# A Minibinder for an Rpn Family Recombination-Promoting Nuclease/Putative Transposase

The target was an Rpn family recombination-promoting nuclease/putative transposase from a Deltaproteobacteria bacterium.

Target sequence: MSMPELKDAKDALEDLSAKDEAREIARLREKARLDMDSIMANAKKEGRAEGLAEGEAKGRAEGEAKGRAEQSLLLLKKLLSDAVTSALSNAHLAELTGLTEAEVARERAERSK

Starting binder: SDDDEEEEAEVESMIDFHADVIRQLLINRLGLSPEAAQRRADKAKRALRRAVAALPDEDPKEVVLNRSVEIIKRILAAA

Backbone model:
């Protein structure tokens, strides 16, 4: 095989590798889409029955306070940037993020600037 | 490298954090038992890891955040 023909074969193999990667990424995206349905499957029915039996769970265990506070704020900022979740009350956002209502109110005020 | 390992640890920490938010939300809003909520939170962790792998050109921290909010919205809609 001459040098130009060897180079052409290597280029074709590299192209096939790129197409294989694109196919795998597409497969992972399909699986990720199906994950959403799997997480929610029958949760409403299961929750109604078990909720009546179990009662309200305790809040999150206290972890590294600084790290959790930073992640709570990132989540809050994202929820406030979303048209659906930004409509939640400060009390609901506080419960969801683990922040206080005062912290939620402060962040909402900063965002309206 | 050390920077890569630290970033991977930060992403995994975010996945754990959001899975716990999802777990609590399933209990508080849909009334799942702690055990049932934990099983679904574990599914959410795997889903978040797959989403990061599926979007290699995206910032993995943004992928985790965006997908977690998407899951949260689905739970709120079902409540």
């Amino acid at each position: 095989m001459s040098m130009p023909e060897l180079k052409d074969a290597k280029d074709a193999l590299e192209d096939l590798s790129a197409k294989d990667e694109a196919r795998e990424i597409a497969r992972l995206r399909e699986k990720a889409r199906l994950d959403m349905d799997s997480i929610m499957a029958n949760a409403k029915k299961e929750g109604r029955a078990e909720g009546l039996a179990e009662g309200e769970a305790k809040g999150r265990a206290e972890g590294e306070a600084k790290g959790r506070a930073e992640q709570s704020l990132l989540l809050l900022k994202k929820l406030l940037s979303d048209a659906v979740t930004s409509a939640l009350s400060n009390a609901h956002l506080a419960e969801l993020t683990g922040l206080t209502e005062a912290e939620v109110a402060r962040e909402r005020a900063e965002r309206s600037k | 490298s050390d920077d890569d390992e630290e970033e991977e640890a930060e992403v995994e920490s975010m996945i754990d954090f959001h899975a716990d938010v999802i777990r609590q939300l399933l209990i508080n809003r849909l009334g799942l038992s702690p055990e049932a909520a934990q099983r679904r939170a574990d599914k959410a962790k795997r889903a978040l890891r797959r989403a990061v792998a599926a979007l290699p050109d995206e910032d993995p921290k943004e992928v985790v955040l965006n997908r977690s909010v998407e899951i949260i919205k689905r739970i709120l809609a079902a409540a």

All structures and binding outcomes here were computational predictions, not assay results.

## Round 1: Position 62

The binder bearing p.Glu62Asp was predicted to perform like the parent sequence, meaning the best design so far. Neither acid made steady target contact from this site on the binder's third helix, and the swap was dropped.

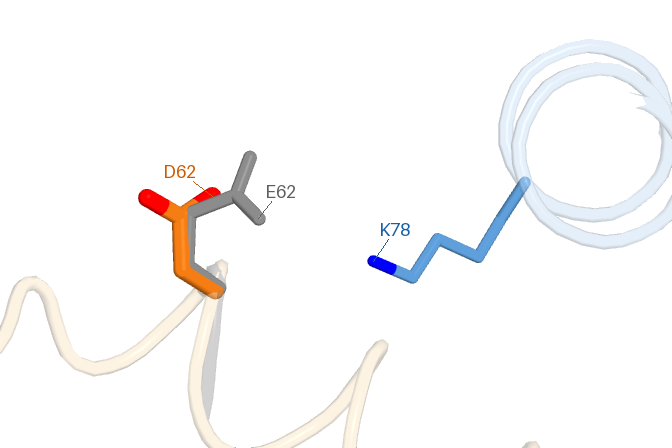
The p.Glu62Asp swap and target Lys78, with the old side chain gray, the new one orange and target residues blue. In every panel, a dashed line is a polar contact in that particular model; the discussion ignores those that don't recur across predictions.

## Round 2: Position 14

With p.Met14Ala in place, the variant was expected to match the parent sequence as a binder. Methionine and alanine both merely grazed target Gln71 from the first helix, so trimming the side chain apparently cost little. The parent stayed.

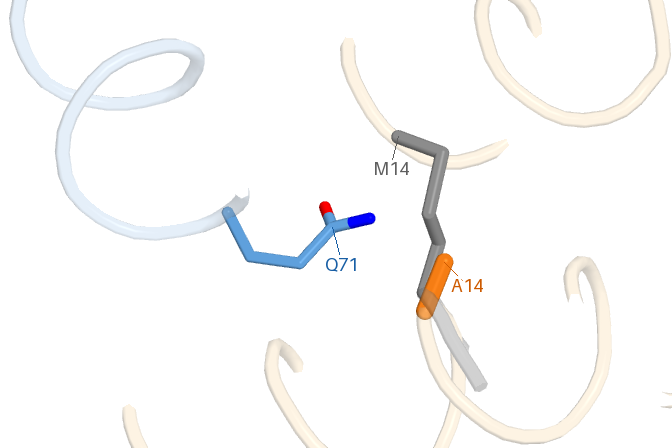
The p.Met14Ala swap with target Gln71.

## Round 3: Position 29

Benchmarked against the parent sequence, the p.Arg29Ile variant ranked far lower for predicted binding. The binder's first-helix arginine had rested against target His92, hydrogen-bonded to it and formed a salt bridge with target Glu95. Isoleucine kept only the packing, in a different pose, suggesting that the charged, hydrogen-bonding tip mattered.

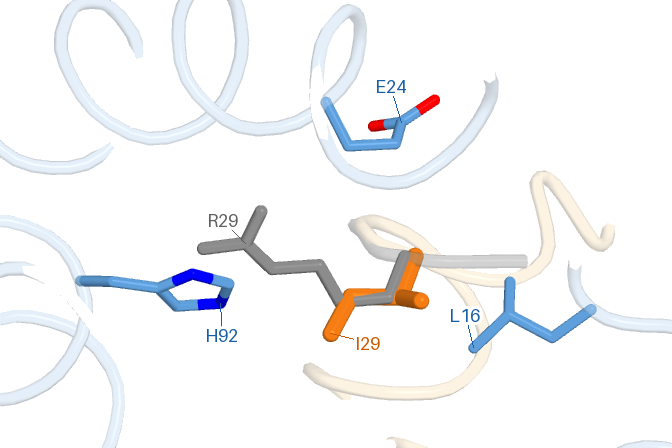
The p.Arg29Ile swap with target Leu16, Glu24 and His92.

## Round 4: Positions 54, 69 and 72

Carrying p.Ala54Leu, p.Val69Pro and p.Ile72Asp, the binder formed a far weaker predicted interaction than the parent sequence. No reliable pose emerged. Previously, second-helix Ala54 had nestled against the target's Leu28 and Arg29, while on the third helix Val69 met target Lys78 and Leu79, and Ile72 met target Leu96. Crowding by leucine, helix disruption by proline or burial of aspartate could each have contributed.

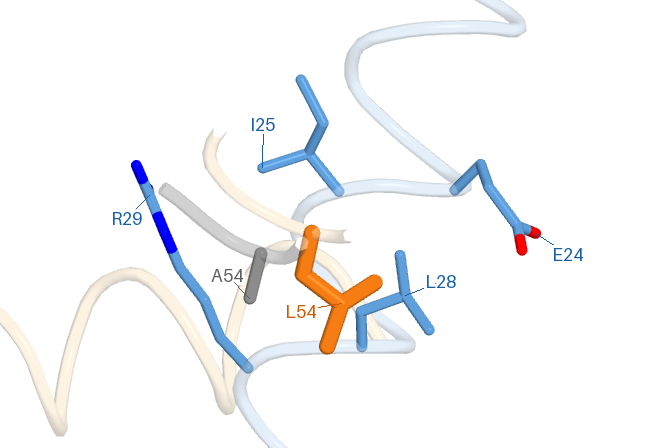
The p.Ala54Leu swap, overlaid on the parent pose, with target Glu24, Ile25, Leu28 and Arg29.

## Round 5: Positions 31, 40 and 53

The binder bearing p.Gly31Ala, p.Arg40Met and p.Ala53Gly was predicted to underperform the parent sequence. Second-helix Arg40 had bridged to target Glu46 and hydrogen-bonded to the target backbone at Ile39 and Ala41. Methionine could do neither and only brushed target Ile39. Binder positions 31 and 53 lost faint contacts, and the shifted pose also cost those of binder Lys43, Ala47 and Arg50. No single swap could be blamed.

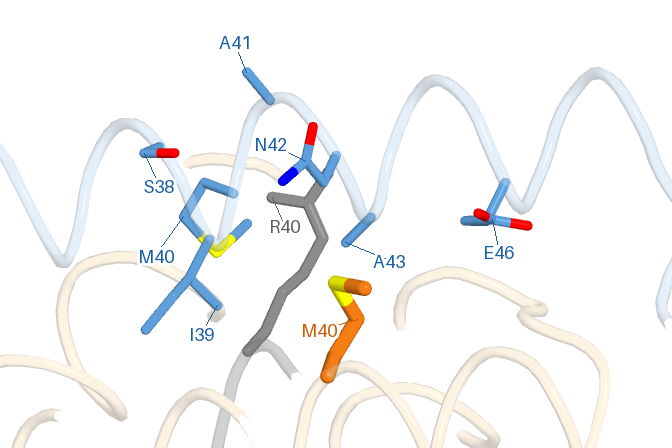
The p.Arg40Met swap with target residues including Ile39, Ala41 and Glu46.

## Round 6: Positions 18, 30 and 39

With p.His18Lys, p.Leu30Lys and p.Arg39Glu in place, the parent sequence was predicted to remain by far the better binder. The variant could not be placed with confidence. Binder His18 had leaned on target Leu75, Leu30 had skimmed target residues including Met40, and Arg39 had paired with target Glu46. Charges beside nonpolar groups, or an acid facing an acid, might have been responsible.

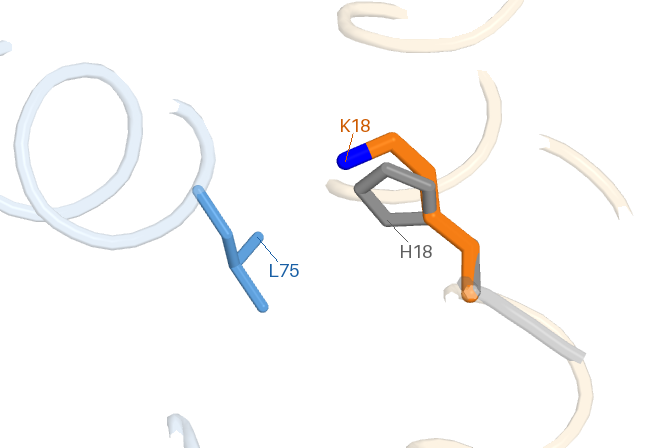
The p.His18Lys swap, overlaid on the parent pose, with target Leu75.

## Round 7: Position 18

Benchmarked against the parent sequence, the p.His18Asn variant ranked higher for predicted binding and became the new parent. Asparagine made lighter contact with target Leu75 than histidine had, but gains appeared elsewhere. Binder Glu62 formed a salt bridge with target Lys78, Leu65 reached target Leu74, and Arg40 hydrogen-bonded to the backbone of target Ser38. The smaller, neutral side chain on the first helix may have let the surfaces settle together.

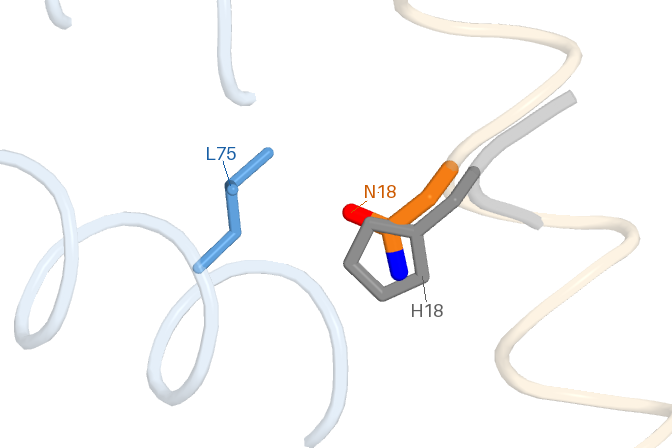
The p.His18Asn swap with target Leu75.

## Round 8: Positions 23, 40 and 43

Carrying p.Arg23Gln, p.Arg40His and p.Lys43Pro, the binder formed a weaker predicted interaction than the parent sequence. Histidine retained neither Arg40's hydrogen bonds to the target backbone nor its bridge to target Glu46. Light contacts at binder positions 23 and 43 vanished, as did Ala47's packing against target Asp35. Losing the arginine and putting proline inside the second helix were both plausible causes.

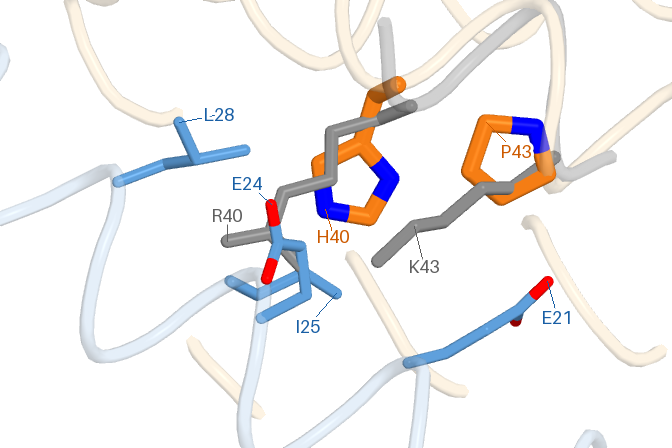
The p.Arg40His and p.Lys43Pro swaps with target Glu21, Glu24, Ile25 and Leu28.

## Round 9: Positions 51, 66 and 76

The binder bearing p.Ala51Gly, p.Asn66Phe and p.Leu76Tyr was predicted to underperform the parent sequence. On the third helix, Phe66 lay against target Lys78 but could not supply asparagine's hydrogen bond. Tyr76 kept leucine's contact with target Leu88 and added target Leu96, while Gly51 lost a slight touch on target Ala32. The pose shifted, and the added packing apparently failed to offset the combined costs.

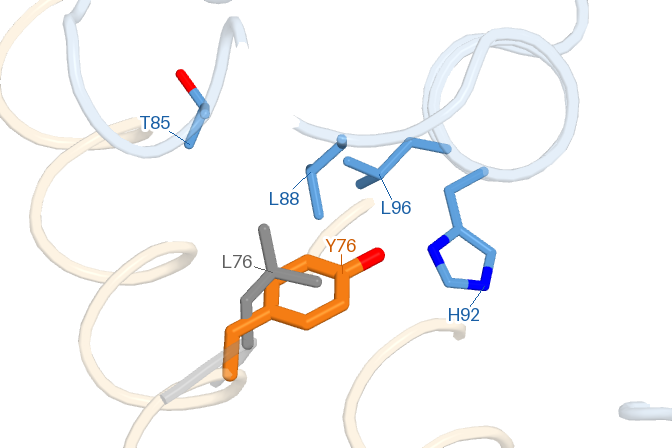
The p.Leu76Tyr swap with target Thr85, Leu88, His92 and Leu96.

## Round 10: Positions 61, 62 and 66

With p.Lys61Ile, p.Glu62Asp and p.Asn66Asp in place, the variant was expected to outperform the parent sequence, and all three swaps were carried forward. Asp66 turned a hydrogen bond with target Lys78 into a salt bridge, Asp62 kept glutamate's bridge to that lysine, and Ile61 newly brushed target Leu74. As the pose shifted, binder Met14 packed against target Gln71, while Arg39 lost its bridge to target Glu46.

Two acids one helical turn apart seemed well suited to the lysine, although no swap was tested alone on this parent.

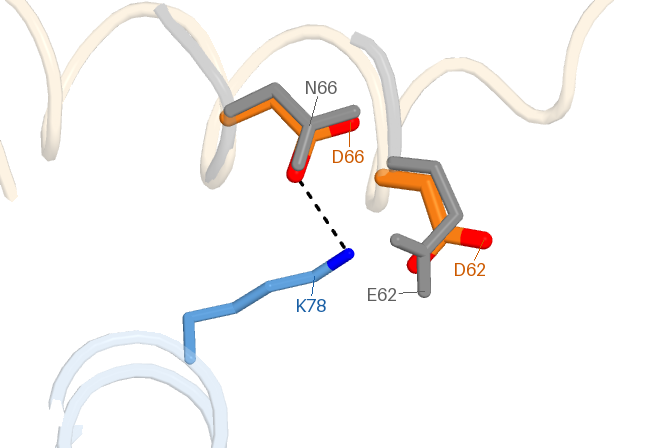
The p.Asn66Asp and p.Glu62Asp swaps with target Lys78.

## Round 11: Position 29

Benchmarked against the parent sequence, the p.Arg29Pro variant ranked lower for predicted binding. Proline retained none of arginine's contacts with target His92 and Glu95. The pose shifted, separating binder Val21 from target Leu96 and binder Leu76 from target Leu88. As with isoleucine, the missing polar tip was a likely cause.

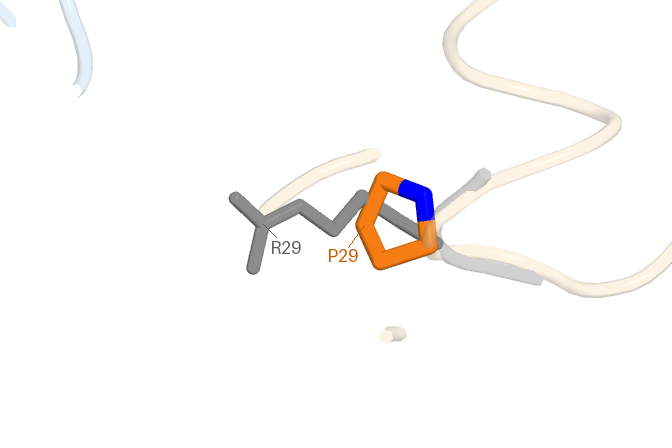
The p.Arg29Pro swap, with no target residue close enough to be drawn.

## Round 12: Positions 7, 14 and 67

Carrying p.Glu7Leu, p.Met14Ala and p.Arg67Lys, the binder formed a predicted interaction that roughly matched that of the parent sequence, which was retained. Binder positions 7 and 67 had no steady target contact before or after. In a shifted pose, Ala14 gave up methionine's packing against target Gln71 and Leu74, but its backbone hydrogen-bonded to Gln71, perhaps compensating.

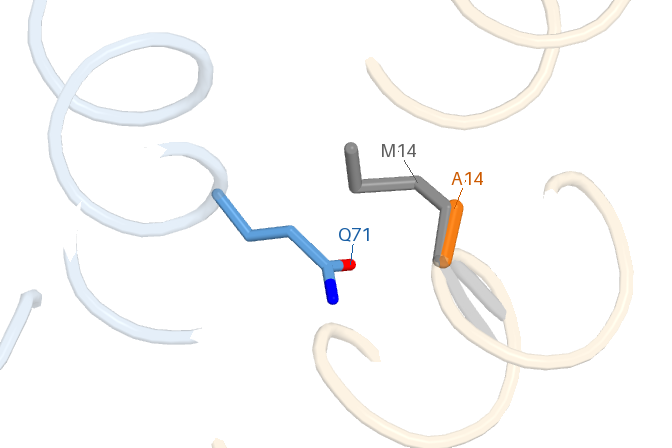
The p.Met14Ala swap with target Gln71.

## Round 13: Positions 26, 32 and 57

The binder bearing p.Leu26Tyr, p.Leu32Val and p.Asp57Gly was predicted to perform like the parent sequence. Neither the first-helix site, 26, nor the loop sites, 32 and 57, engaged the target steadily in either version, which probably explained the tolerance. None was kept.

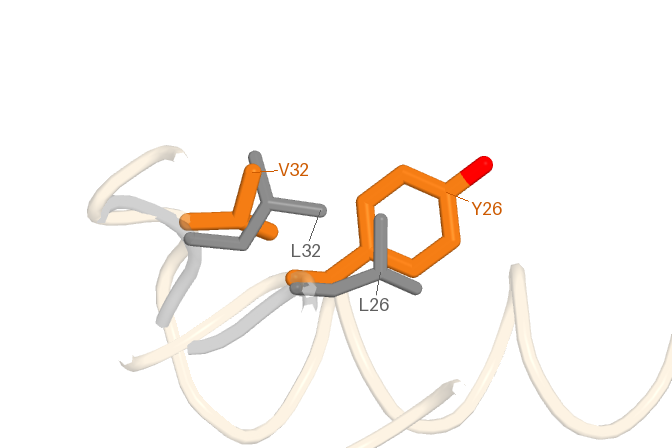
The p.Leu26Tyr and p.Leu32Val swaps, with no target residue close enough to be drawn.

## Round 14: Positions 14, 32 and 36

With p.Met14Ala, p.Leu32Val and p.Ala36Glu in place, the variant was expected to match the parent sequence, which stayed. Ala14 again traded packing for a backbone hydrogen bond to target Gln71, and the other sites remained without steady contact. Methionine's bulk appeared dispensable.

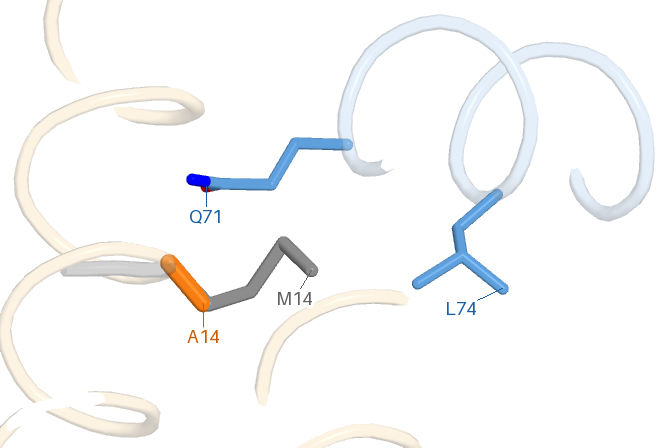
The p.Met14Ala swap with target Gln71 and Leu74.

## Round 15: Position 26

Benchmarked against the parent sequence, the p.Leu26Tyr variant ranked about equally for predicted binding. Like leucine, the larger aromatic side chain found no lasting partner on the target, and it was not adopted.

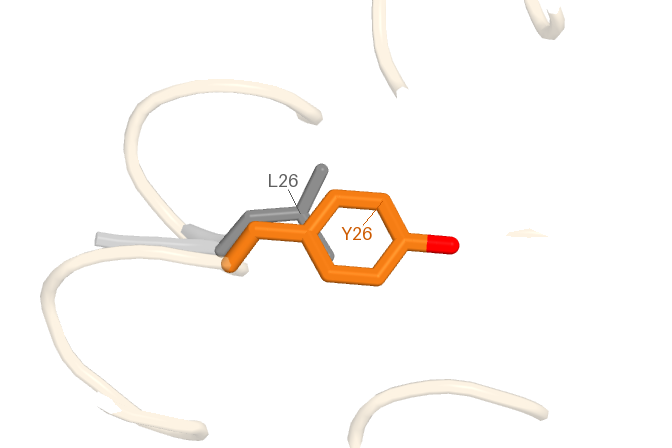
The p.Leu26Tyr swap, with no target residue close enough to be drawn.

## Round 16: Positions 17, 29 and 73

Carrying p.Phe17Tyr, p.Arg29Gln and p.Lys73Glu, the binder formed a weaker predicted interaction than the parent sequence. Tyr17 preserved phenylalanine's packing and added hydrogen bonds to target Ser72 and the backbone of target Thr97. However, Gln29 lost the bridge to target Glu95 and only grazed target His92, while Glu73 replaced a salt bridge to target Asp82 with like charges. The pose shifted, and these losses probably outweighed any benefit from tyrosine.

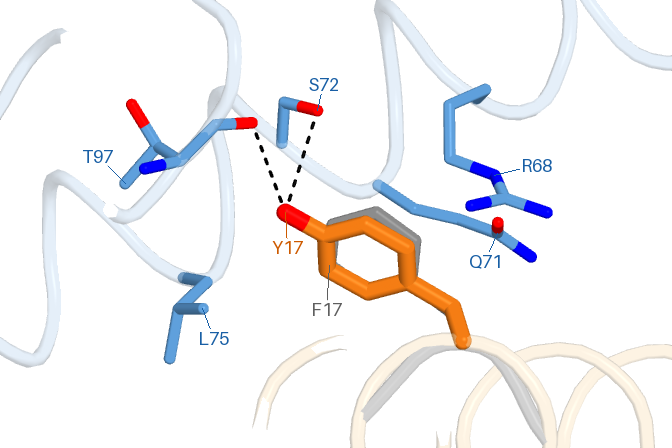
The p.Phe17Tyr swap with target Arg68, Gln71, Ser72, Leu75 and Thr97.

## The Final Design

The best design came from round 10 and carried p.His18Asn, p.Lys61Ile, p.Glu62Asp and p.Asn66Asp. It ranked far above the starting binder for predicted binding, with a confidently modelled interface.

Final binder: SDDDEEEEAEVESMIDFNADVIRQLLINRLGLSPEAAQRRADKAKRALRRAVAALPDEDPIDVVLDRSVEIIKRILAAA

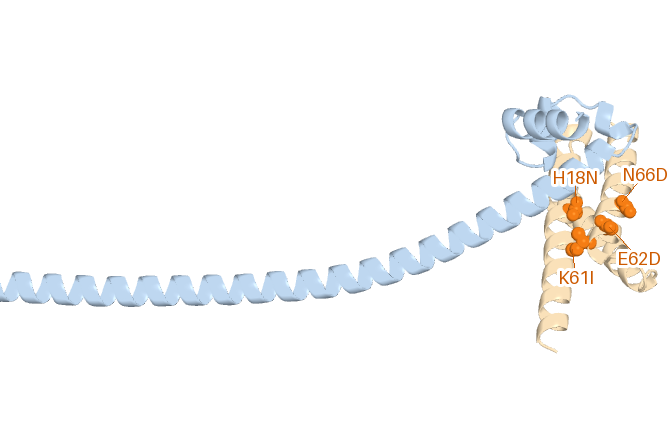
The final complex, with the target pale blue, the binder pale orange and side chains differing from the start as orange spheres.

## What the Target Wanted

The predictions favored an interface carried by the binder's first and third helices, the second helix's early contacts having faded. Binder Phe17, Val21, Leu25, Leu65, Val69 and Leu76 supplied nonpolar side chains to a patch formed largely by the target's Leu74, Leu75, Leu79, Leu88 and Leu96. Binder Ser13 added a hydrogen bond to target Gln71.

Around that patch, the predictions favored complementary charges: arginine at binder position 29 for target His92 and Glu95, acids at 62 and 66 for target Lys78, and lysine at 73 for target Asp82. Position 18 did better with a small, neutral asparagine than with histidine, while 14, 26 and 32 tolerated the swaps tried.

The clearest thing to avoid was replacing binder Arg29. Proline within helices, new charges against the target's leucines and an acid at position 73 also appeared in designs with poorer predicted binding, although mostly alongside other swaps.